# A nanobody interface on a DUF4258 domain-containing protein

A phenylalanine in a loop near the N terminus marked the binding site on the target, a DUF4258 domain-containing protein from Gammaproteobacteria. The site also took in a helix bearing both charged and aliphatic side chains, and an acidic loop near the C terminus. All structures and binding outcomes described here were estimated by computation, and none was measured.

Target sequence: MDENNQPIVTFPLQDKVAKQIIRDLASNQTHKVRFGQHAKQRMTERNVTIRQVFDVLKSANSYFTERPHLTPGGSWKCNLLGIAAGERIEVVIDLKECETEPNAYIVTVMVK

Starting nanobody (VHH), the binder: EVQLVESGGGLVQAGGSLRLSCVASGITVSTALLAWYRQPPGNERDWVATIYRDNIVYADSVKGRFTVSRDNAKNTLYLQMNSLEPEDTATYYCWDYRHKIWGQGTLVTVSS

Modelled complex:
Amino acid sequence: MDENNQPIVTFPLQDKVAKQIIRDLASNQTHKVRFGQHAKQRMTERNVTIRQVFDVLKSANSYFTERPHLTPGGSWKCNLLGIAAGERIEVVIDLKECETEPNAYIVTVMVK
Amino acid sequence: EVQLVESGGGLVQAGGSLRLSCVASGITVSTALLAWYRQPPGNERDWVATIYRDNIVYADSVKGRFTVSRDNAKNTLYLQMNSLEPEDTATYYCWDYRHKIWGQGTLVTVSS
């Protein structure tokens, strides 16, 4: 029981919900998708473009290889795998502030 | 002081309808990441639906039968339940992801 005499529960961010948030950000709020320095370096090394990453984020066919999980900082971390311009790209995403002003931090990318 | 209060539960025949309400205090329903969950007797809580901005995501088991809506003036979230089945019998809760709270719940009993 917590301070409000309620059971202590952990409710995950459902995969469908997280995917919809990511697609909304990538389609309608692109300024809220930010790339980390490590991600930019990996994209340069692997010849992955920003457009390819956005295509993975927007695609209905992309799927989670790491389901959304809550971090100690209160964000939801996940890995989304999709195909963009003929490449299999896995995008590591840190979904921040989903409860107020959702934004996405791209942690890294991997070519599979 | 953050509070959620569910209401509208009751006894209904299979095939019937009910509308549940979740009145929020200290939370602005129009901008919150809110969900409906339900707990059948003797079972774990099941996800029903989540609302995020203009997006509503439903569990497969309720899609097409249940509808989420909100009234921003009354700061209230609704769950319209149609074509009710005995398997929908549960205590229904609204959940706020930011504050990790739910209300006291409202019992829905669907008889054959």

Residues were numbered sequentially along each chain, without an antibody numbering scheme. In the starting model, binder framework residues and CDR3 gathered around target Phe11, CDR2 lay along the helix from Lys16 to Asp24, and CDR1 and CDR3 reached the loop carrying Glu99. Every change was made in the binder, and each step was built on and compared with the current lead, the best design up to that point.

## CDR2 and the target helix

Step 1 combined p.Asn55Gln + p.Val57Asn + p.Trp95Val + p.Lys100Asn. In CDR2, Asn55 had hydrogen-bonded to target Gln20, and Val57 had rested on Lys16, Val17 and Gln20. In CDR3, Trp95 had touched target Phe11, while Lys100 had no stable partner. Judged against the starting design, the set conferred greatly diminished predicted binding and was dropped. No reliable pose emerged. A polar amide at 57 may have suited target Val17 poorly, but no single change could be blamed.

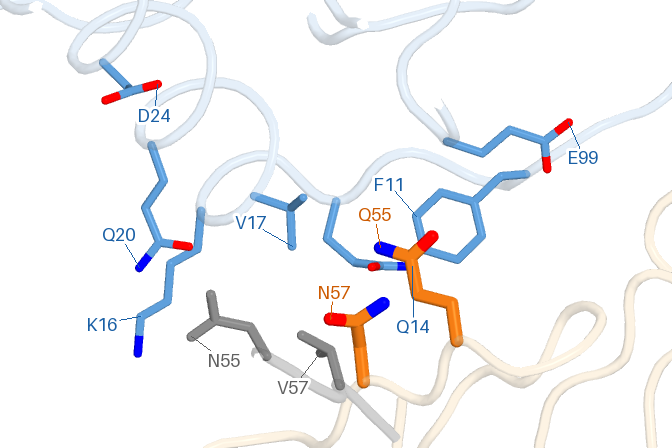
Changes p.Val57Asn + p.Asn55Gln (old side chains gray, new orange), with target residues in blue, including Lys16, Val17, Gln20 and Asp24. The close-ups each come from a single predicted structure, whose polar contacts are dashed; some don't hold up in repeat predictions, and the text doesn't count them.

Step 2 made p.Asn55Tyr, replacing the amide that had touched only target Gln20. Grafting it onto the current lead improved the modelled grip, and it was kept. Tyr55 lay against target Gln20 and Asp24 and hydrogen-bonded to Asp24 and Asn28. The longer aromatic side chain probably helped by covering more of the helix.

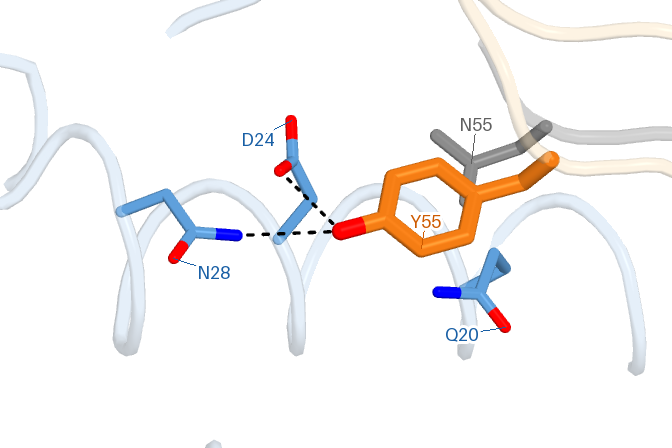
Change p.Asn55Tyr with target Gln20, Asp24 and Asn28.

Step 3 paired p.Tyr52Arg + p.Arg53Leu in CDR2. Tyr52 had contacted target Gln20, Ile21, Asp24 and Pro102, with a hydrogen bond to Asp24, and Arg53 had formed a salt bridge with the same aspartate. The pair appeared to disfavor binding strongly in the calculation and was discarded. The complex could not be modelled with confidence. Plausible causes were a charge placed beside nonpolar Ile21 and removal of the salt bridge.

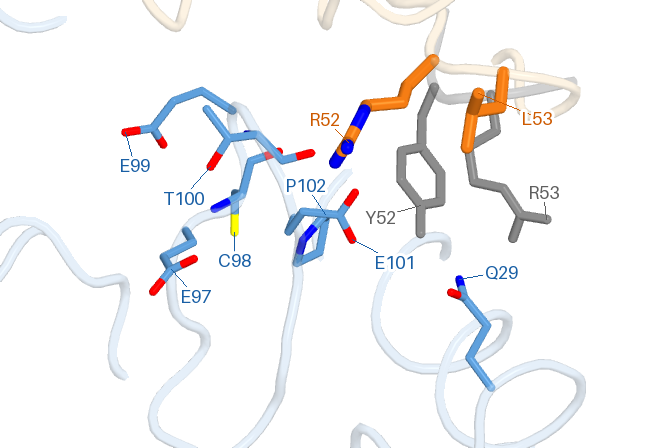
Changes p.Tyr52Arg + p.Arg53Leu, laid onto the earlier design's pose, with target Gln29 and Glu97 to Pro102.

## CDR1 and the margins of the site

Step 4 introduced p.Ala32Asn + p.Tyr58Trp. Ala32 in CDR1 had made no lasting contact, and Tyr58 in CDR2 had shared a backbone hydrogen bond with target Lys16. Relative to the current lead, the pair conferred improved predicted binding, and both changes were carried forward. Asn32 only grazed target Glu99, and Trp58 kept the same backbone bond. These contacts did not explain the gain or show which change supplied it.

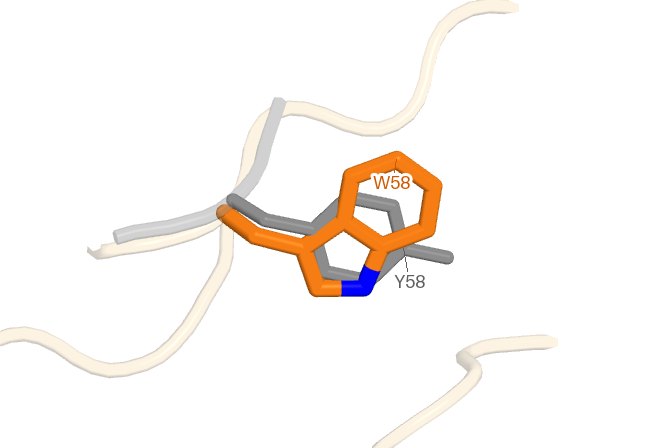
Change p.Tyr58Trp, with no target residue near enough to be drawn.

Step 5 made p.Ser30Gly at a CDR1 position with no regular target partner. It left the modelled grip essentially unchanged and was not adopted. Gly30 likewise stayed clear of the target, consistent with a position outside the interface.

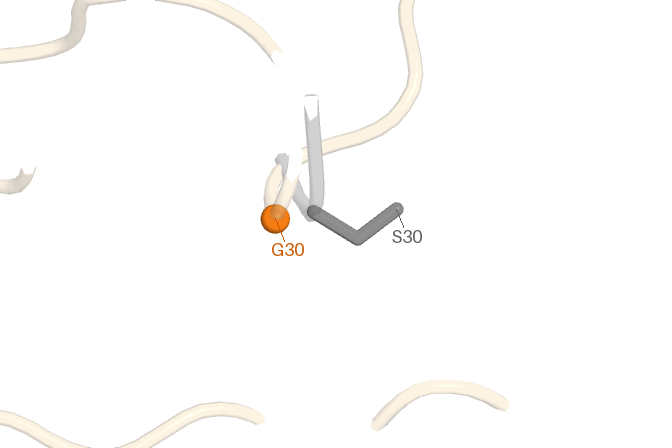
Change p.Ser30Gly, with no target residue within drawing range.

Step 6 combined p.Thr31Ser + p.Tyr97Leu. Thr31 in CDR1 had brushed target Thr100, and Tyr97 in CDR3 had lightly touched Phe11, Pro12 and Glu99. Together the changes appeared binding-neutral in the prediction, so the current lead stood. Ser31 had no consistent contact, and Leu97 settled against target Glu99 while binder Leu33 lost its hold there. One leucine may simply have substituted for the other.

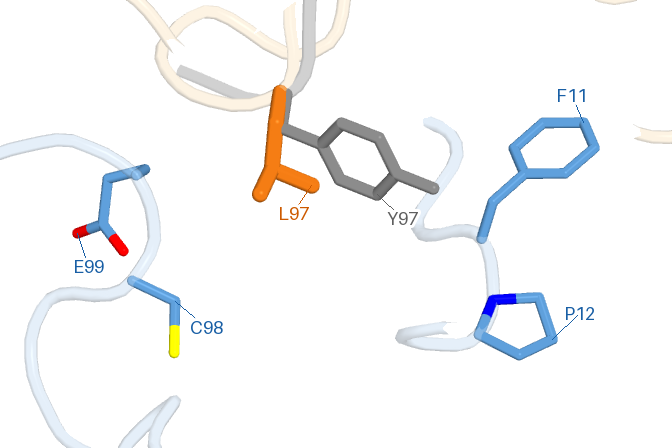
Change p.Tyr97Leu with target Phe11, Pro12, Cys98 and Glu99.

## Between Phe11 and the acidic loop

Step 7 paired p.Leu33Ile + p.Tyr97Asp. Leu33 in CDR1 had leaned on target Glu99, and Tyr97 had skimmed Phe11, Pro12 and Glu99. Against the current lead, the pair conferred sharply diminished predicted binding and was set aside. No dependable pose was found. Asp97 may have been repelled by target Glu99, although a contribution from the β-branched Ile33 could not be excluded.

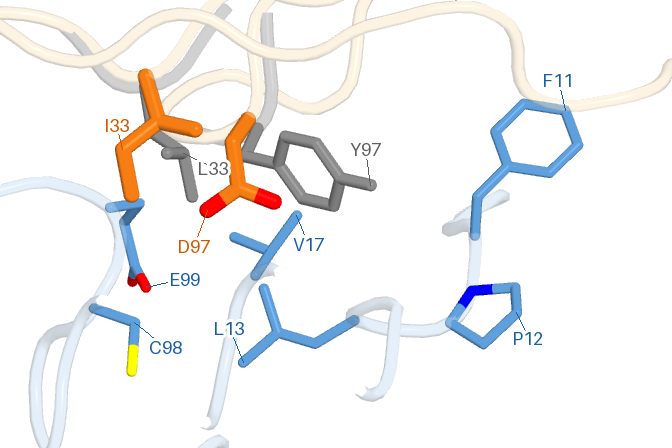
Changes p.Tyr97Asp + p.Leu33Ile, laid onto the earlier design's pose, with target Phe11, Pro12, Leu13 and Glu99.

Step 8 combined p.Asn32Ala + p.Leu33Gly + p.Tyr52His + p.Trp58Tyr. Asn32 had grazed target Glu99 and Leu33 had rested on it. Tyr52 had contacted target Gln20, Ile21 and Asp24, and Trp58 had made the backbone bond to Lys16. Adding the set greatly loosened the modelled grip, and it was not retained. The pose became uncertain. Besides undoing step 4, the set removed the side chain at 33 and put a polar ring beside target Ile21, any of which might have mattered.

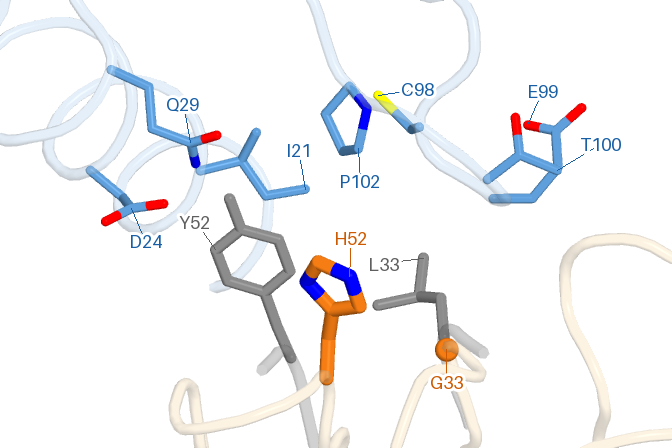
Changes p.Tyr52His + p.Leu33Gly, laid onto the earlier design's pose, with target Ile21, Asp24, Glu99 and Pro102.

Step 9 combined p.Ser30Gly + p.Leu33Met + p.Tyr52Val + p.Trp95Val. Ser30 had been free of the target, Leu33 had touched Glu99, Tyr52 had lain on Gln20, Ile21 and Asp24, and Trp95 had met Phe11. As a group, these appeared to favor binding strongly in the calculation, and all were carried forward.

Met33 reached target Leu13, Cys98 and Glu99, and its backbone hydrogen-bonded to that of Glu99. Val52 touched only Ile21. Val95 still met target Phe11, now joined by binder Tyr97 and Lys100, while binder Tyr37 lost that contact and Tyr55 lost its hydrogen bonds. Flexible methionine and the smaller valines may have let the surfaces seat more closely. None could be credited alone: Gly30 had been neutral by itself, and Val95 had also been part of step 1.

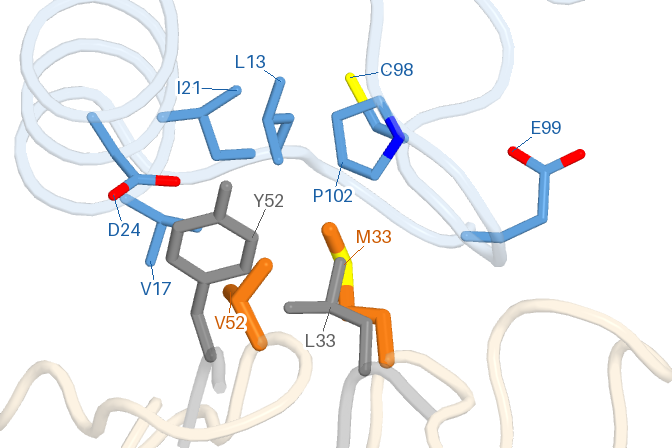
Changes p.Tyr52Val + p.Leu33Met with target Leu13, Ile21, Cys98 and Glu99.

Step 10 paired p.Thr31Ile + p.Arg98Trp. Thr31 had brushed target Thr100, and Arg98 in CDR3 had lain against Glu99 and Thr100. Compared with the current lead, the pair conferred much weaker predicted binding and was dropped. Ile31 touched target Thr100, and Trp98 met Trp76, Lys96, Glu97 and Pro102. Binder Met33 shifted to target Ile21, losing Leu13, Cys98 and its backbone bond, while binder Tyr37 and Tyr97 found new partners in Pro12 and Leu13, respectively. The added bulk probably disturbed the fit, and the acidic loop also lost a positively charged neighbor.

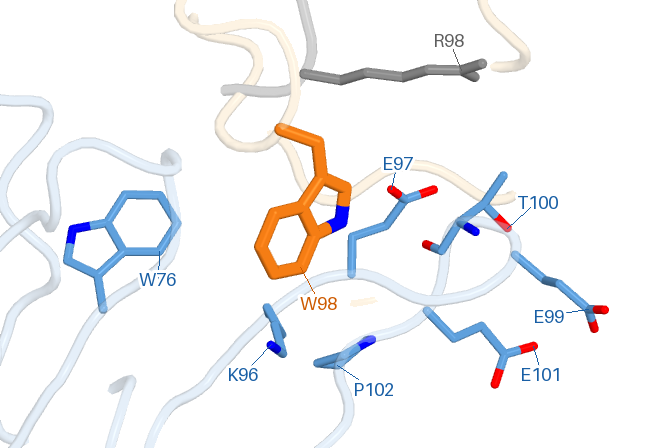
Change p.Arg98Trp with target Trp76, Lys96, Glu97, Glu99 and Pro102.

Step 11 made p.Asn32Leu, where the asparagine had lightly touched target Glu99 and Thr100. The change markedly loosened the modelled grip and was not kept. Leu32 made the same faint contacts, which left the loss unexplained, though a nonpolar side chain may have suited this polar edge poorly.

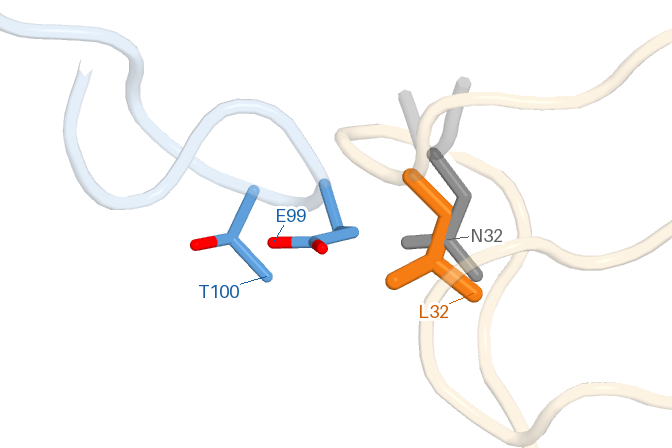
Change p.Asn32Leu with target Glu99 and Thr100.

Step 12 made p.Asn32Tyr at the same position bordering target Glu99 and Thr100. Taken on its own, it appeared to disfavor predicted binding strongly, and Asn32 stayed. Tyr32 pressed on target Thr100, while binder Val52 parted from Ile21. Together with step 11, this suggested that larger, more hydrophobic side chains fitted badly here.

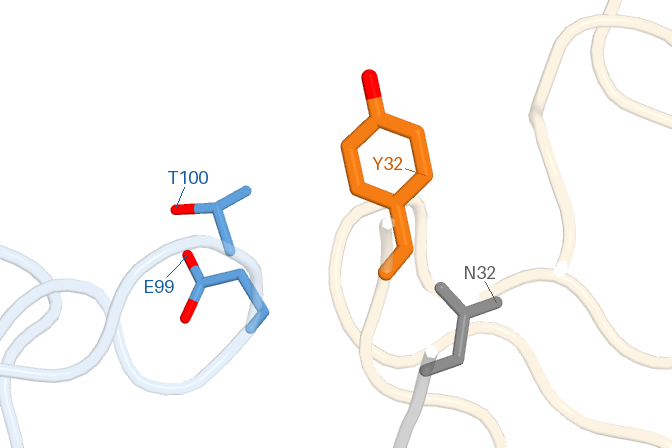
Change p.Asn32Tyr beside target Glu99 and Thr100.

Step 13 made p.Tyr97Phe. By this stage Tyr97 rested on target Phe11 and Glu99 and hydrogen-bonded to the Pro12 backbone. Judged against the current lead, the change conferred diminished predicted binding and was discarded. Phe97 retained only the Phe11 contact, suggesting that the hydroxyl had anchored the ring between the target loops.

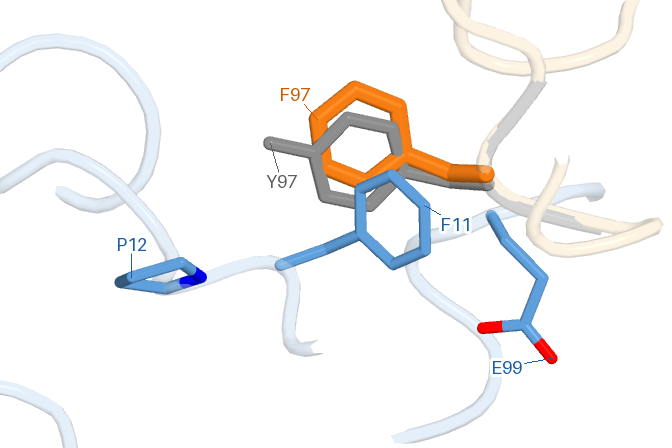
Change p.Tyr97Phe with target Phe11, Pro12 and Glu99.

Step 14 made p.Tyr97Leu, removing both the ring that met target Phe11 and Glu99 and the hydroxyl that bound Pro12. Grafting it in greatly loosened the modelled grip, so Tyr97 remained. Leu97 still touched Phe11 and Glu99, but binder Met33, Trp47 and Val52 lost target Leu13, Lys16 and Ile21, respectively. Leucine had been tolerated in step 6, when Tyr97 was only loosely engaged, so the tyrosine probably became important with the repacking of step 9.

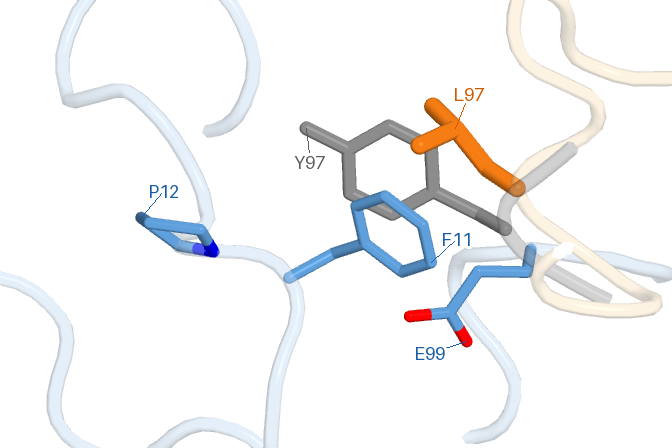
Change p.Tyr97Leu among target Phe11, Pro12 and Glu99.

## The helix face and the rim around Phe11

Step 15 paired p.Tyr55Gln + p.Val57Trp. Tyr55 had covered target Gln20 and Asp24, and Val57 had sat against Lys16, Val17 and Gln20. The pair appeared strongly unfavorable to binding in the calculation and was not adopted. No trustworthy pose was obtained. Tryptophan may have been too large for the valine's niche, but Gln55, also present in step 1, could have contributed.

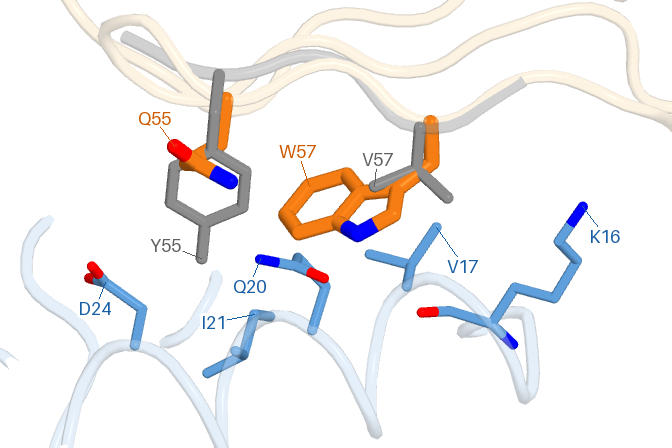
Changes p.Val57Trp + p.Tyr55Gln, laid onto the earlier design's pose, with target Lys16, Val17, Gln20 and Asp24.

Step 16 made p.Tyr55Asn, restoring the starting residue where the ring had lain on target Gln20 and Asp24. Relative to the current lead, it conferred diminished predicted binding and was dropped. Asn55 touched and hydrogen-bonded to both residues, and binder Val52 gained target Pro102. In agreement with step 2, the ring's broad surface seemed to matter more than hydrogen bonding.

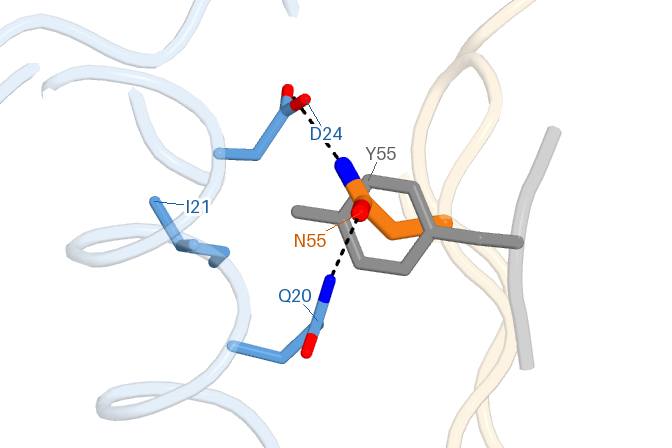
Change p.Tyr55Asn with target Gln20, Ile21 and Asp24.

Step 17 made p.Ile101Ala in CDR3, where the isoleucine had only grazed target Phe11. It loosened the modelled grip considerably and was not retained. Ala101 had no persistent contact, binder Tyr97 lost target Glu99, and binder Tyr55 gained Ile21. The direct contact seemed too slight to explain the loss, so Ile101 may have supported the shape of CDR3.

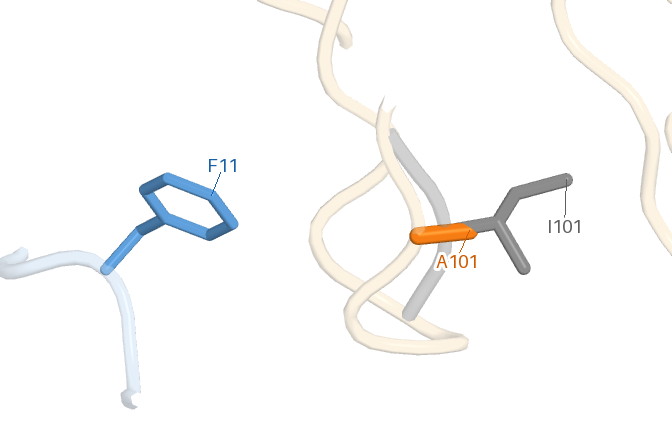
Change p.Ile101Ala with target Phe11.

## The resulting interface

The best design was that of step 9, which had a confidently modelled interface and far better predicted binding than the start. It carried p.Ser30Gly + p.Ala32Asn + p.Leu33Met + p.Tyr52Val + p.Asn55Tyr + p.Tyr58Trp + p.Trp95Val.

Final sequence: EVQLVESGGGLVQAGGSLRLSCVASGITVGTNMLAWYRQPPGNERDWVATIVRDYIVWADSVKGRFTVSRDNAKNTLYLQMNSLEPEDTATYYCVDYRHKIWGQGTLVTVSS

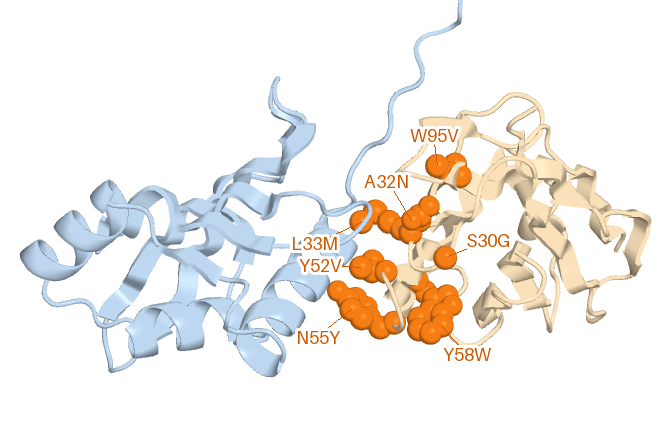
The whole final complex, with the target pale blue, the binder pale orange and side chains that differ from the start as orange spheres.

The predictions favored enclosing target Phe11 with binder Val95, Tyr97, Lys100 and Trp102, with Ile101 at the rim. In this arrangement, position 97 called for both a ring and a hydroxyl able to reach the Pro12 backbone. At the acidic loop, the favored design had a flexible nonpolar Met33 spanning target Leu13, Cys98 and Glu99, a small polar Asn32 and a positive Arg98.

Along the helix, the predictions favored an aromatic residue at 55 over target Gln20 and Asp24. The best design also placed compact valines at 52 and 57 against Ile21 and Val17. Binder Trp47 and Thr50 on Val17, and the salt bridge from Asp60 to Lys16, completed this face but were never varied.

The predictions disfavored leucine or tyrosine at 32, loss of the tyrosine at 55 or 97, and alanine at 101. On weaker evidence from combined changes, they also argued against an acid at 97, glycine at 33, arginine or histidine at 52, asparagine at 57, and tryptophan at 57 or 98.